# Reading a nanobody interface on a JAB domain-containing protein, one substitution at a time

## The surface being covered

The nanobody covers one face of a JAB domain-containing protein from Paracoccaceae. This face is built from neighbouring strands, rich in greasy side chains, and from loops that carry polar and charged ones. All poses and rankings here were computed from predicted structures; no binding was measured in a laboratory.

Target sequence: MAHRETEQFRILFLDRKNVLIADEEQSKGTVDHVPVYPREVVKQALELNASALILVHNHPSGDPTPSEADITITHQIAHALTVMGITLHDHLIIGKSRELSFRAEGLI

Starting nanobody sequence: QVQLVESGGGLVQPGRSLRLSCAASGYTGVIVIMAWYRQAPGKQRELVASILIVDITTYADSVKGRFTISRDNGKNTVYLQMNSLKPEDTAVYYCNVRFTDYWGQGTQVTVSS

The predicted pose of the binder on its target:
Amino acid sequence: MAHRETEQFRILFLDRKNVLIADEEQSKGTVDHVPVYPREVVKQALELNASALILVHNHPSGDPTPSEADITITHQIAHALTVMGITLHDHLIIGKSRELSFRAEGLI
Amino acid sequence: QVQLVESGGGLVQPGRSLRLSCAASGYTGVIVIMAWYRQAPGKQRELVASILIVDITTYADSVKGRFTISRDNGKNTVYLQMNSLKPEDTAVYYCNVRFTDYWGQGTQVTVSS
């Protein structure tokens, strides 16, 4: 994950005991970034009967500082999941030498 | 029934090392994120380190460079290697499955001359 040359977005789907149900890489083909759509995230979570999710993605720059877009999409996903009774536990951004947790930074 | 059992605590002199272990039982699959917390007398419990199944670790600023969290992928066992221990590291250390109420009973670490 941390060694990727392009932006990679990954979703860990968990049951009520936080045991892994599925680990889904979100790929979109030819661009340097992967757009993430809240409705597709919710669809996958419902199909898997997930109780919770963890989002993981890398910044190719190596700086895990979240962009404004990262914050916005995370809040949209968290809100949509909450309406469905599904928990977003955290969003982790992977840099070159360090990582960032949205939960630890108070961003969710 | 889920159980978390910590071990490896003790009394050590400043500058020495300890290795804590936490074994999780009662699970039939892979636990995605495990963590160490600590609580000193009169203080709130604080996150020390966490580890995710995909080799992602996080650390409290006060322990970076001195503590290392690791896991045994096949056993739902997590370790905390604590080097260059300081008196302010004195606390009860707890293992936790992050984002659940599953906690161990704790292991005491005392760093004193």

Residues are numbered sequentially along each chain, not by an antibody scheme. On the target, the strands offer Leu12, Leu14, Ile54, Val56, Leu92 and Ile94, along with the charged Arg10, Asp23 and Glu99 and the small, polar Ser101. The loops add the stretch from Arg16 to Leu20, and His89. A helix supplies Arg103 and Ala104.

The nanobody has three variable loops: CDR1 (around residues 27 to 33), CDR2 (around 52 to 58) and a short CDR3 (around 97 to 102). The starting design had no pose the prediction could stand behind, so its contacts could not be read. It served as the first current lead.

## CDR2 positions 52 and 56, and CDR3 position 99

The first design combined two CDR2 substitutions, Leu52Asp and Ile56Ala. It underperformed the starting design in silico, so the lead was unchanged. Neither version had a reliable pose, and the contacts therefore explain nothing. One possible reason is that Asp52 brought a negative charge to a loop that may face greasy strands, but the pair was not separated.

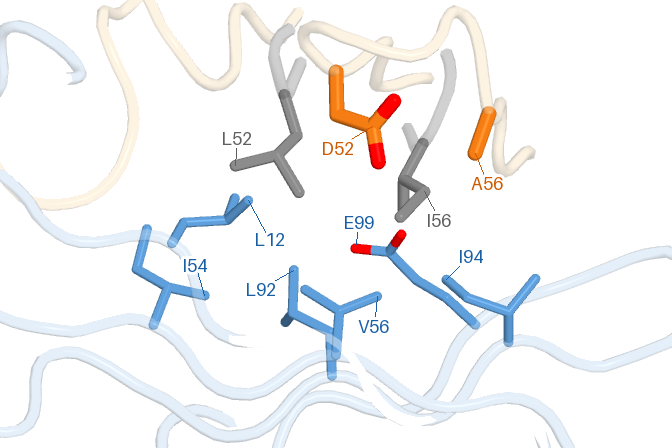
Close-up of Leu52Asp and Ile56Ala, with the old side chains gray, the new ones orange and target residues including Leu12, Val56, Leu92 and Ile94 blue. Throughout, dashed lines are the polar contacts of just the one model drawn; the text goes by what most predictions agree on, which may be fewer bonds.

The next design paired Leu52Phe in CDR2 with Phe99Leu in CDR3. This pair also underperformed the lead in silico and was dropped. Again there was no dependable pose before or after. Leu52Phe enlarged a greasy side chain, while Phe99Leu removed an aromatic ring; the result alone could not say which mattered.

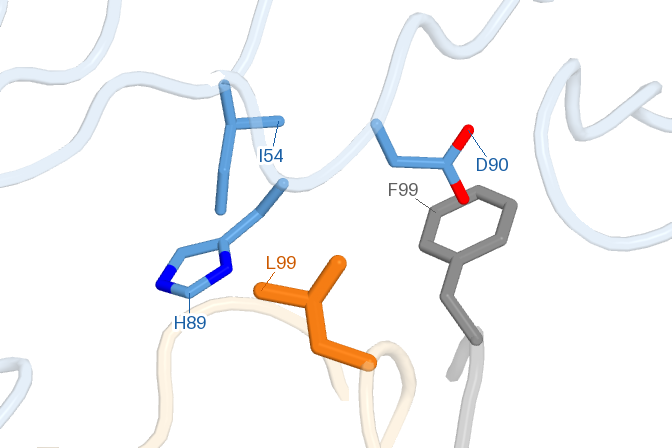
Close-up of Phe99Leu, with the old binder laid onto the new pose and target residues Ile54, His89 and Asp90 drawn.

Phe99Leu was then tried by itself. On its own it still underperformed in silico, and Phe99 stayed. The substitution was thus unfavorable without any help from position 52, which leaves the effect of Leu52Phe unknown. No trusted contacts were available, but the loss of the aromatic ring is a reasonable suspect.

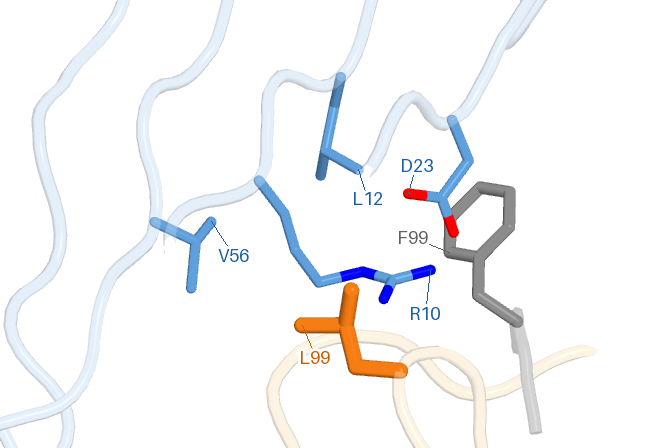
Close-up of Phe99Leu, with the old binder laid onto the new pose and target residues Arg10, Leu12, Asp23 and Val56 drawn.

Ile56Arg exchanged a greasy CDR2 side chain for a long, positively charged one. In silico the design performed on a par with the lead, which was kept. With no reliable pose on either side of the change, the contacts cannot explain why so large a chemical switch made so little difference.

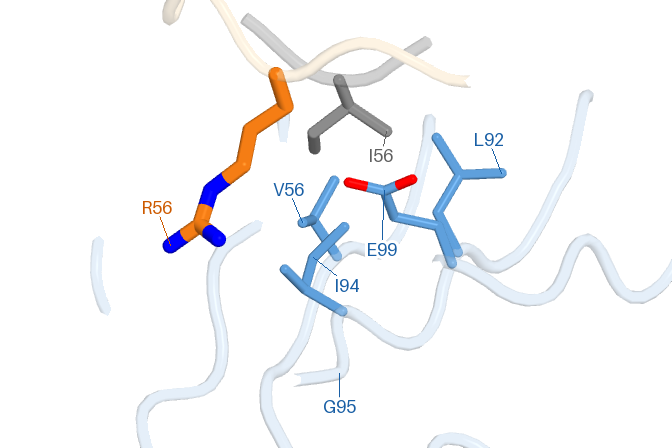
Close-up of Ile56Arg, with target residues Val56, Leu92, Ile94, Gly95 and Glu99 drawn.

## CDR1 positions 27, 29 and 32, and CDR2 position 58

Tyr27Trp in CDR1 and Thr58Arg at the far end of CDR2 were introduced together. The design outperformed the lead in silico and replaced it, carrying both substitutions forward. Contacts could now be read: Trp27 lay against the target's Val19, and Arg58 against Glu99 and Ser101. Arg58's positive charge probably suits the negative Glu99, though this design could not divide the credit between the two changes.

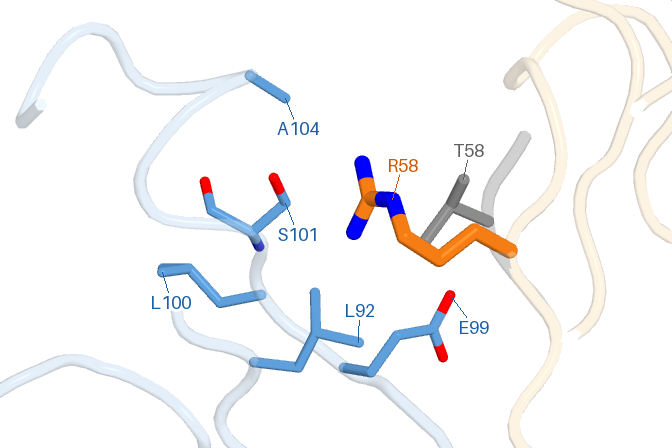
Close-up of Thr58Arg, with target residues Leu92, Glu99, Leu100, Ser101 and Ala104 drawn.

Arg58Tyr tested one of those positions alone. It underperformed the current lead by a wide margin in silico, so Arg58 was retained. The contacts with Glu99 and Ser101 disappeared along with the reliable pose. Tyrosine is sizeable and can form hydrogen bonds, but it has no positive charge to set against Glu99, which likely contributed to the fall.

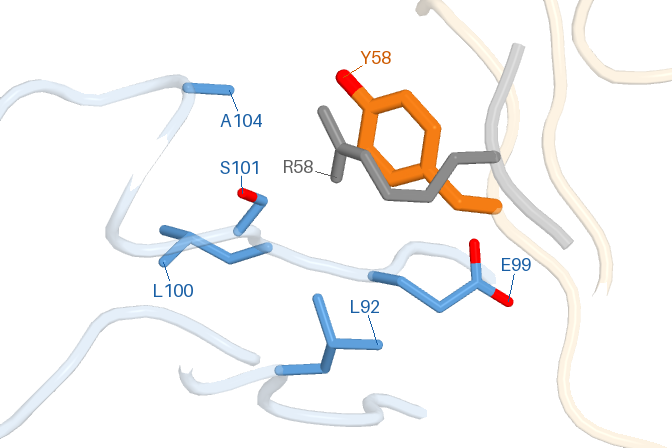
Close-up of Arg58Tyr, with target residues Leu92, Glu99, Leu100, Ser101 and Ala104 drawn.

In CDR1, Gly29Tyr put a large aromatic side chain where there had been none. The design fell far short of the lead in silico and was not kept. Gly29 had only grazed Val19 of the target, and after the change no trustworthy pose remained. The likeliest reading is that the added bulk was poorly tolerated here.

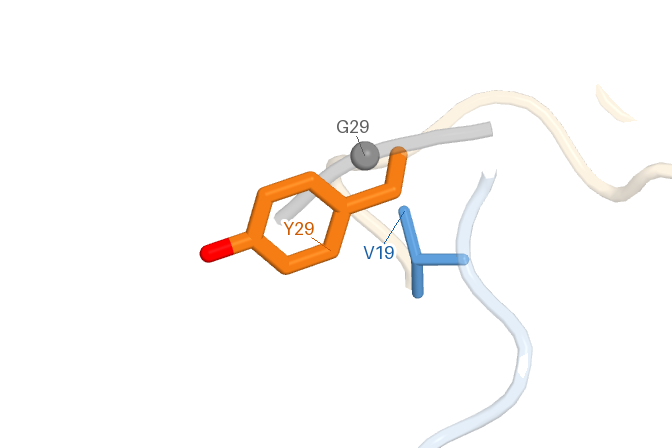
Close-up of Gly29Tyr, with target residue Val19 drawn.

Two more CDR1 substitutions came as a pair: Trp27Leu and Val32Met. Together they underperformed heavily in silico, and the lead kept Trp27 and Val32. In the lead, Trp27 rested on Val19, while Val32 sat against Leu14 and Leu20 and shared a backbone-to-backbone hydrogen bond with Asn18. The variant had no dependable pose. Trp27Leu gave up an aromatic ring and Val32Met added length, but the blame cannot be assigned.

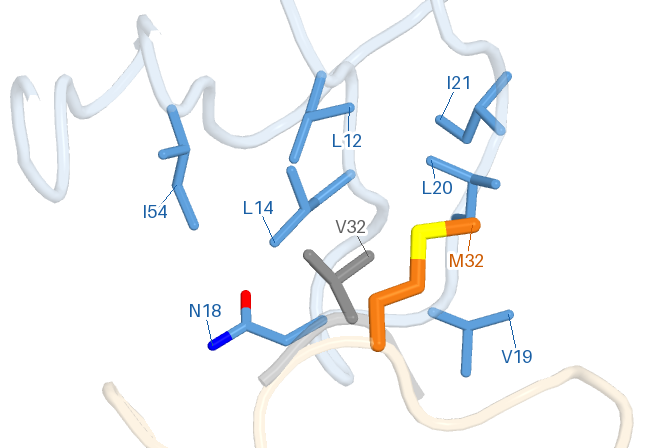
Close-up of Val32Met, with the variant laid onto the earlier design's pose and target residues including Leu14, Asn18 and Leu20 drawn.

Arg58Lys returned to the end of CDR2 and kept the positive charge. It nevertheless underperformed in silico, though less severely than Arg58Tyr had, and Arg58 stayed. Where arginine had rested firmly on Glu99 and Ser101, lysine made only light contact with them and with Ala104. Charge alone was apparently not enough; arginine's larger charged group may cover this patch better.

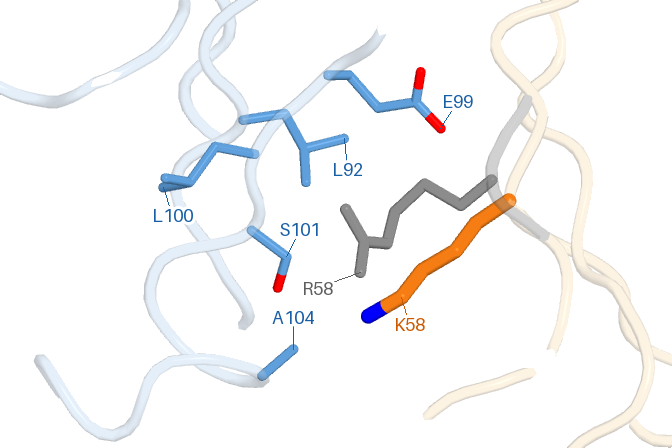
Close-up of Arg58Lys, with target residues Leu92, Glu99, Leu100, Ser101 and Ala104 drawn.

## CDR3 and the loops beside it

Phe99Val and Tyr102Phe changed two aromatic residues of CDR3 at once. The design underperformed by a large margin in silico, leaving the lead as it was. Phe99 had been lying against the target's His89 and Arg103, and Tyr102 against Lys17; no reliable pose survived. Valine lacks the ring of Phe99, in keeping with the earlier Phe99Leu result, but the share due to Tyr102's lost hydroxyl is unknown.

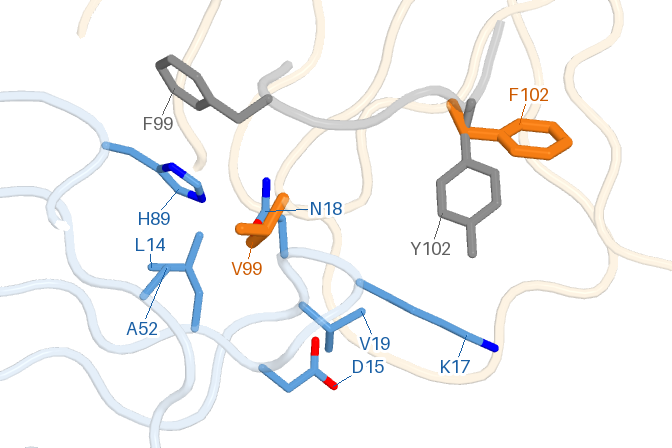
Close-up of Phe99Val and Tyr102Phe, with the variant laid onto the earlier design's pose and target residues including Lys17, Asn18 and His89 drawn.

Gly29Trp placed the largest natural side chain at the glycine position in CDR1. In silico it, too, underperformed the lead badly, and Gly29 remained. The slight contact with Val19 was lost with the pose. Tyrosine and tryptophan gave the same outcome here, which strengthens the inference that a bulky side chain does not suit this spot.

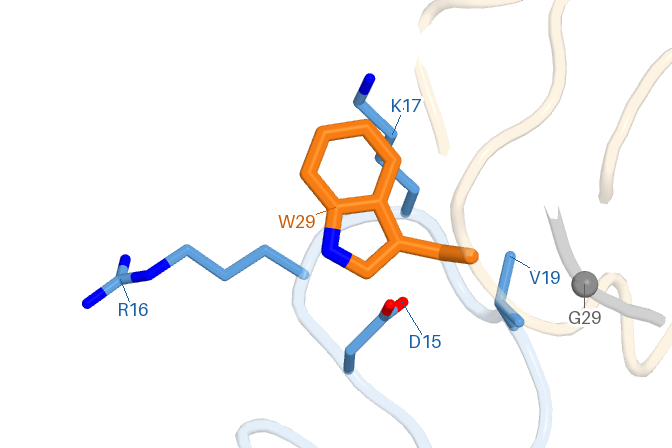
Close-up of Gly29Trp, with the variant laid onto the earlier design's pose and target residues Asp15, Arg16, Lys17 and Val19 drawn.

Thr57Pro altered the residue just before Arg58 in CDR2. The design was far behind the lead in silico, so Thr57 was kept. Thr57 had only brushed Glu99, too small a contact to account for losing the whole reliable pose. Proline stiffens a protein chain, so a disturbed loop is a possible cause, but the contacts do not show it.

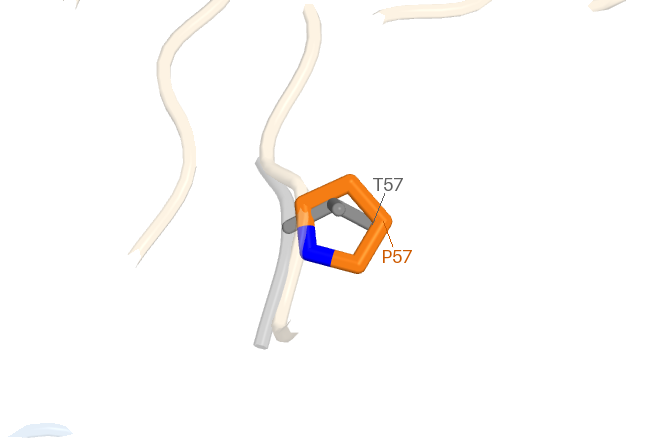
Close-up of Thr57Pro, with no target residue close enough to be drawn.

Ile33Asp swapped a greasy residue at the end of CDR1 for a negatively charged one. It outperformed the lead in silico and became the new lead. Ile33 had lightly touched the target's Ile54; Asp33 lightly touched Asn18 instead. Nearby, Val97 settled against Asn18 while Thr100 drew away from it. A polar side chain probably suits polar Asn18 better, though the direct contact was slight.

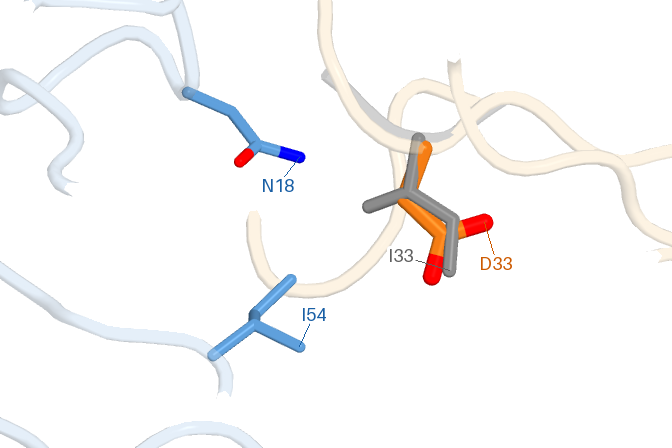
Close-up of Ile33Asp, with target residues Asn18 and Ile54 drawn.

Val54Ile made a CDR2 side chain slightly larger while keeping it greasy. This design outperformed the lead in silico, and Ile54 was carried forward. Val54 had only skimmed Arg10 and Asp23, both charged; Ile54 nestled against Val56. The extra bulk likely gave a better greasy match to that strand residue.

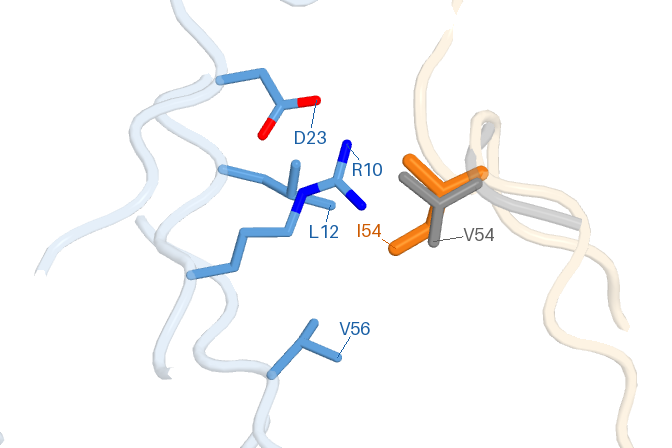
Close-up of Val54Ile, with target residues Arg10, Leu12, Asp23 and Val56 drawn.

## The middle of CDR1 and its neighbours

Val30Ser replaced a greasy CDR1 side chain with a small polar one. Its performance in silico was level with the lead's, and the lead was not changed. Residue 30 kept its backbone-to-backbone hydrogen bond with Leu20, which may be why the side chain mattered little. Elsewhere, Ile54 gained contact with Arg10, while Ile53 lost Leu20 and Phe99 lost Arg103.

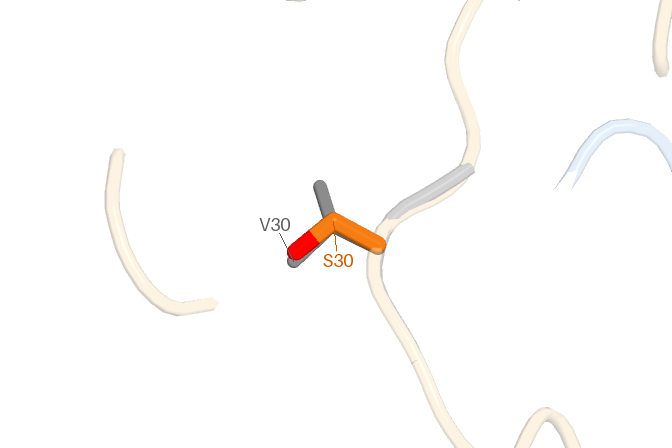
Close-up of Val30Ser, with no target residue close enough to be drawn.

Val32Tyr then tested a large aromatic residue in CDR1. It underperformed the lead by a wide margin in silico, and Val32 stayed. Val32 had been lodged against Leu14, Asn18 and Leu20, with its backbone hydrogen-bonded to Asn18. None of this remained in a dependable pose. Tyrosine was probably too big for the space valine filled.

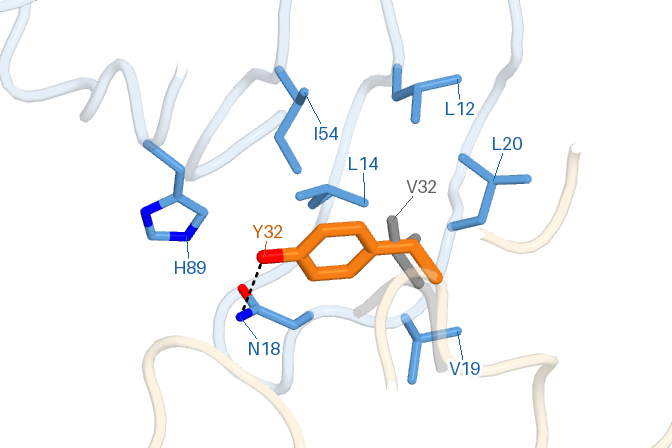
Close-up of Val32Tyr, with target residues including Leu14, Asn18, Leu20 and His89 drawn.

Val30Ser returned, this time with Thr100Ser in CDR3. The pair roughly equalled the lead in silico and was not adopted. Residue 30 again kept its backbone bond to Leu20. Thr100 had lightly touched Arg16, Lys17 and Asn18, whereas the smaller Ser100 reached only Asn18. Ile54 gained Arg10, and Phe99 gained a backbone hydrogen bond to Asn18, but Ile31 and Val32 lost contacts with that same residue. These mixed shifts fit an even result.

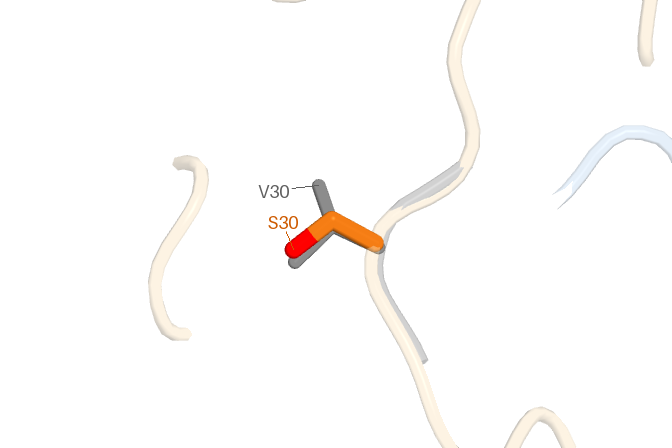
Close-up of Val30Ser, with no target residue close enough to be drawn.

Val30Ser appeared once more, now with Asp55Gly in CDR2. The combination outperformed the lead in silico, and both substitutions were carried forward. The backbone bond between residue 30 and Leu20 persisted, and residue 55 had no steady target contact before or after. Ile53 even lost its contact with Leu20. Since Val30Ser alone had been neutral, Asp55Gly probably helped, alone or in combination, but the contacts do not reveal how.

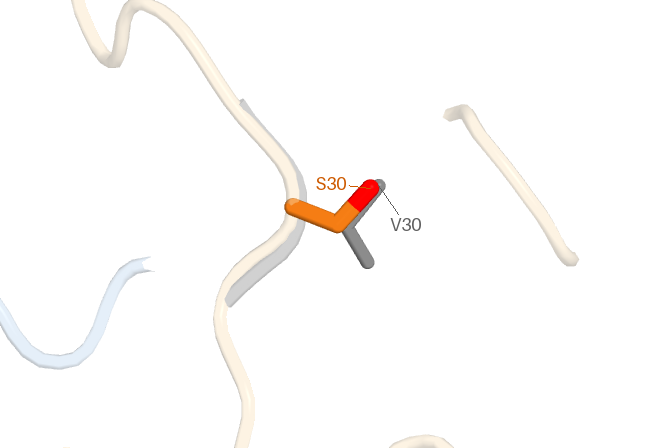
Close-up of Val30Ser, with no target residue close enough to be drawn.

Val32Ile was a much gentler change, adding a single carbon to the side chain. Even so, the design underperformed the lead dramatically in silico, and Val32 was kept. Its contacts with Leu14, Asn18 and Leu20, and its backbone bonds to Asn18, were lost with the reliable pose. The space around Val32 is probably tight enough that even slight extra size is costly.

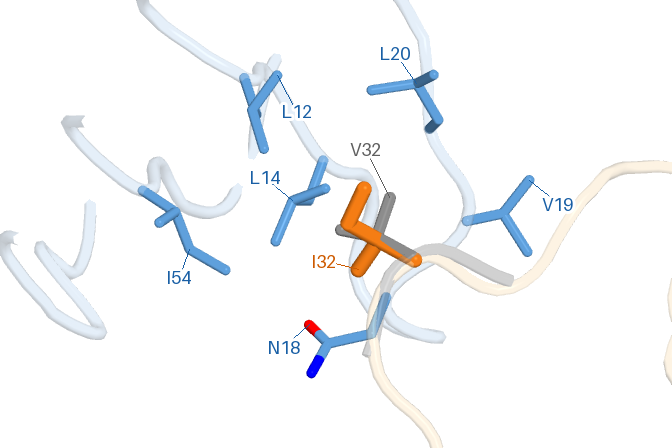
Close-up of Val32Ile, with target residues including Leu12, Leu14, Asn18 and Leu20 drawn.

## The finished interface

The best design overall was the lead carrying Tyr27Trp, Val30Ser, Ile33Asp, Val54Ile, Asp55Gly and Thr58Arg. It far outperformed the starting design in silico, and its predicted pose was confident.

Final nanobody sequence: QVQLVESGGGLVQPGRSLRLSCAASGWTGSIVDMAWYRQAPGKQRELVASILIIGITRYADSVKGRFTISRDNGKNTVYLQMNSLKPEDTAVYYCNVRFTDYWGQGTQVTVSS

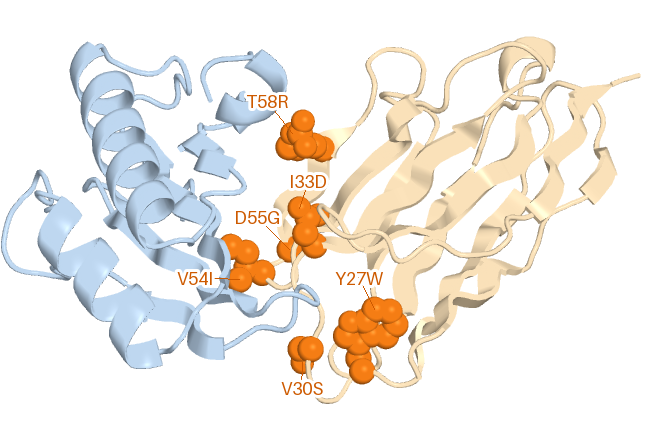
The whole final complex, with the target pale blue, the binder pale orange and the side chains that differ from the start shown as orange spheres.

In this model, CDR1 ran along the target's Asn18 to Leu20 loop. Trp27 rested on Val19, and its side chain hydrogen-bonded to the backbone of Lys17. Ser30 bonded to Leu20 backbone to backbone, and Val32 and Asp33 made backbone hydrogen bonds to Asn18. CDR2 covered the strands: Leu52 met Leu92, Ile54 met Arg10, Leu12 and Val56, Ile56 met Ile94, and Arg58 met Ser101. In CDR3, Val97 and the backbone of Arg98 engaged Asn18, Phe99 met His89, and Tyr102 met Lys17.

## What this target wants from a binder

The predictions favor a CDR1 that follows the Asn18 to Leu20 loop closely. Position 32 needs a compact, greasy valine: isoleucine and tyrosine each failed alone, and methionine failed alongside another change. Position 29 favors glycine over large aromatics. Position 33 favors aspartate over isoleucine near Asn18. Position 30 tolerates serine, apparently because its backbone does the work. Tryptophan at 27 looks favorable, but it was only ever changed together with another residue.

Along the strands, the predictions favor greasy CDR2 side chains that fit, with isoleucine better than valine at position 54. Leucine at 52 and isoleucine at 56 make suitable contacts in the final model, but the early tests there do not establish how much each matters. At position 58, arginine is preferred to lysine, and tyrosine is worse still; both charge and size seem to count beside Glu99 and Ser101. Proline at 57 is best avoided. Glycine at 55 looks helpful, for reasons the contacts leave open.

In CDR3, phenylalanine at 99 is favored near His89, since leucine alone was worse and valine failed as part of a pair. Tyrosine at 102 is a sensible choice beside Lys17, although its own contribution was never isolated. Overall, the predictions favor greasy side chains on the strands, a positive charge by Glu99, and close backbone contact with the Asn18 loop, with no added bulk at positions 29 and 32.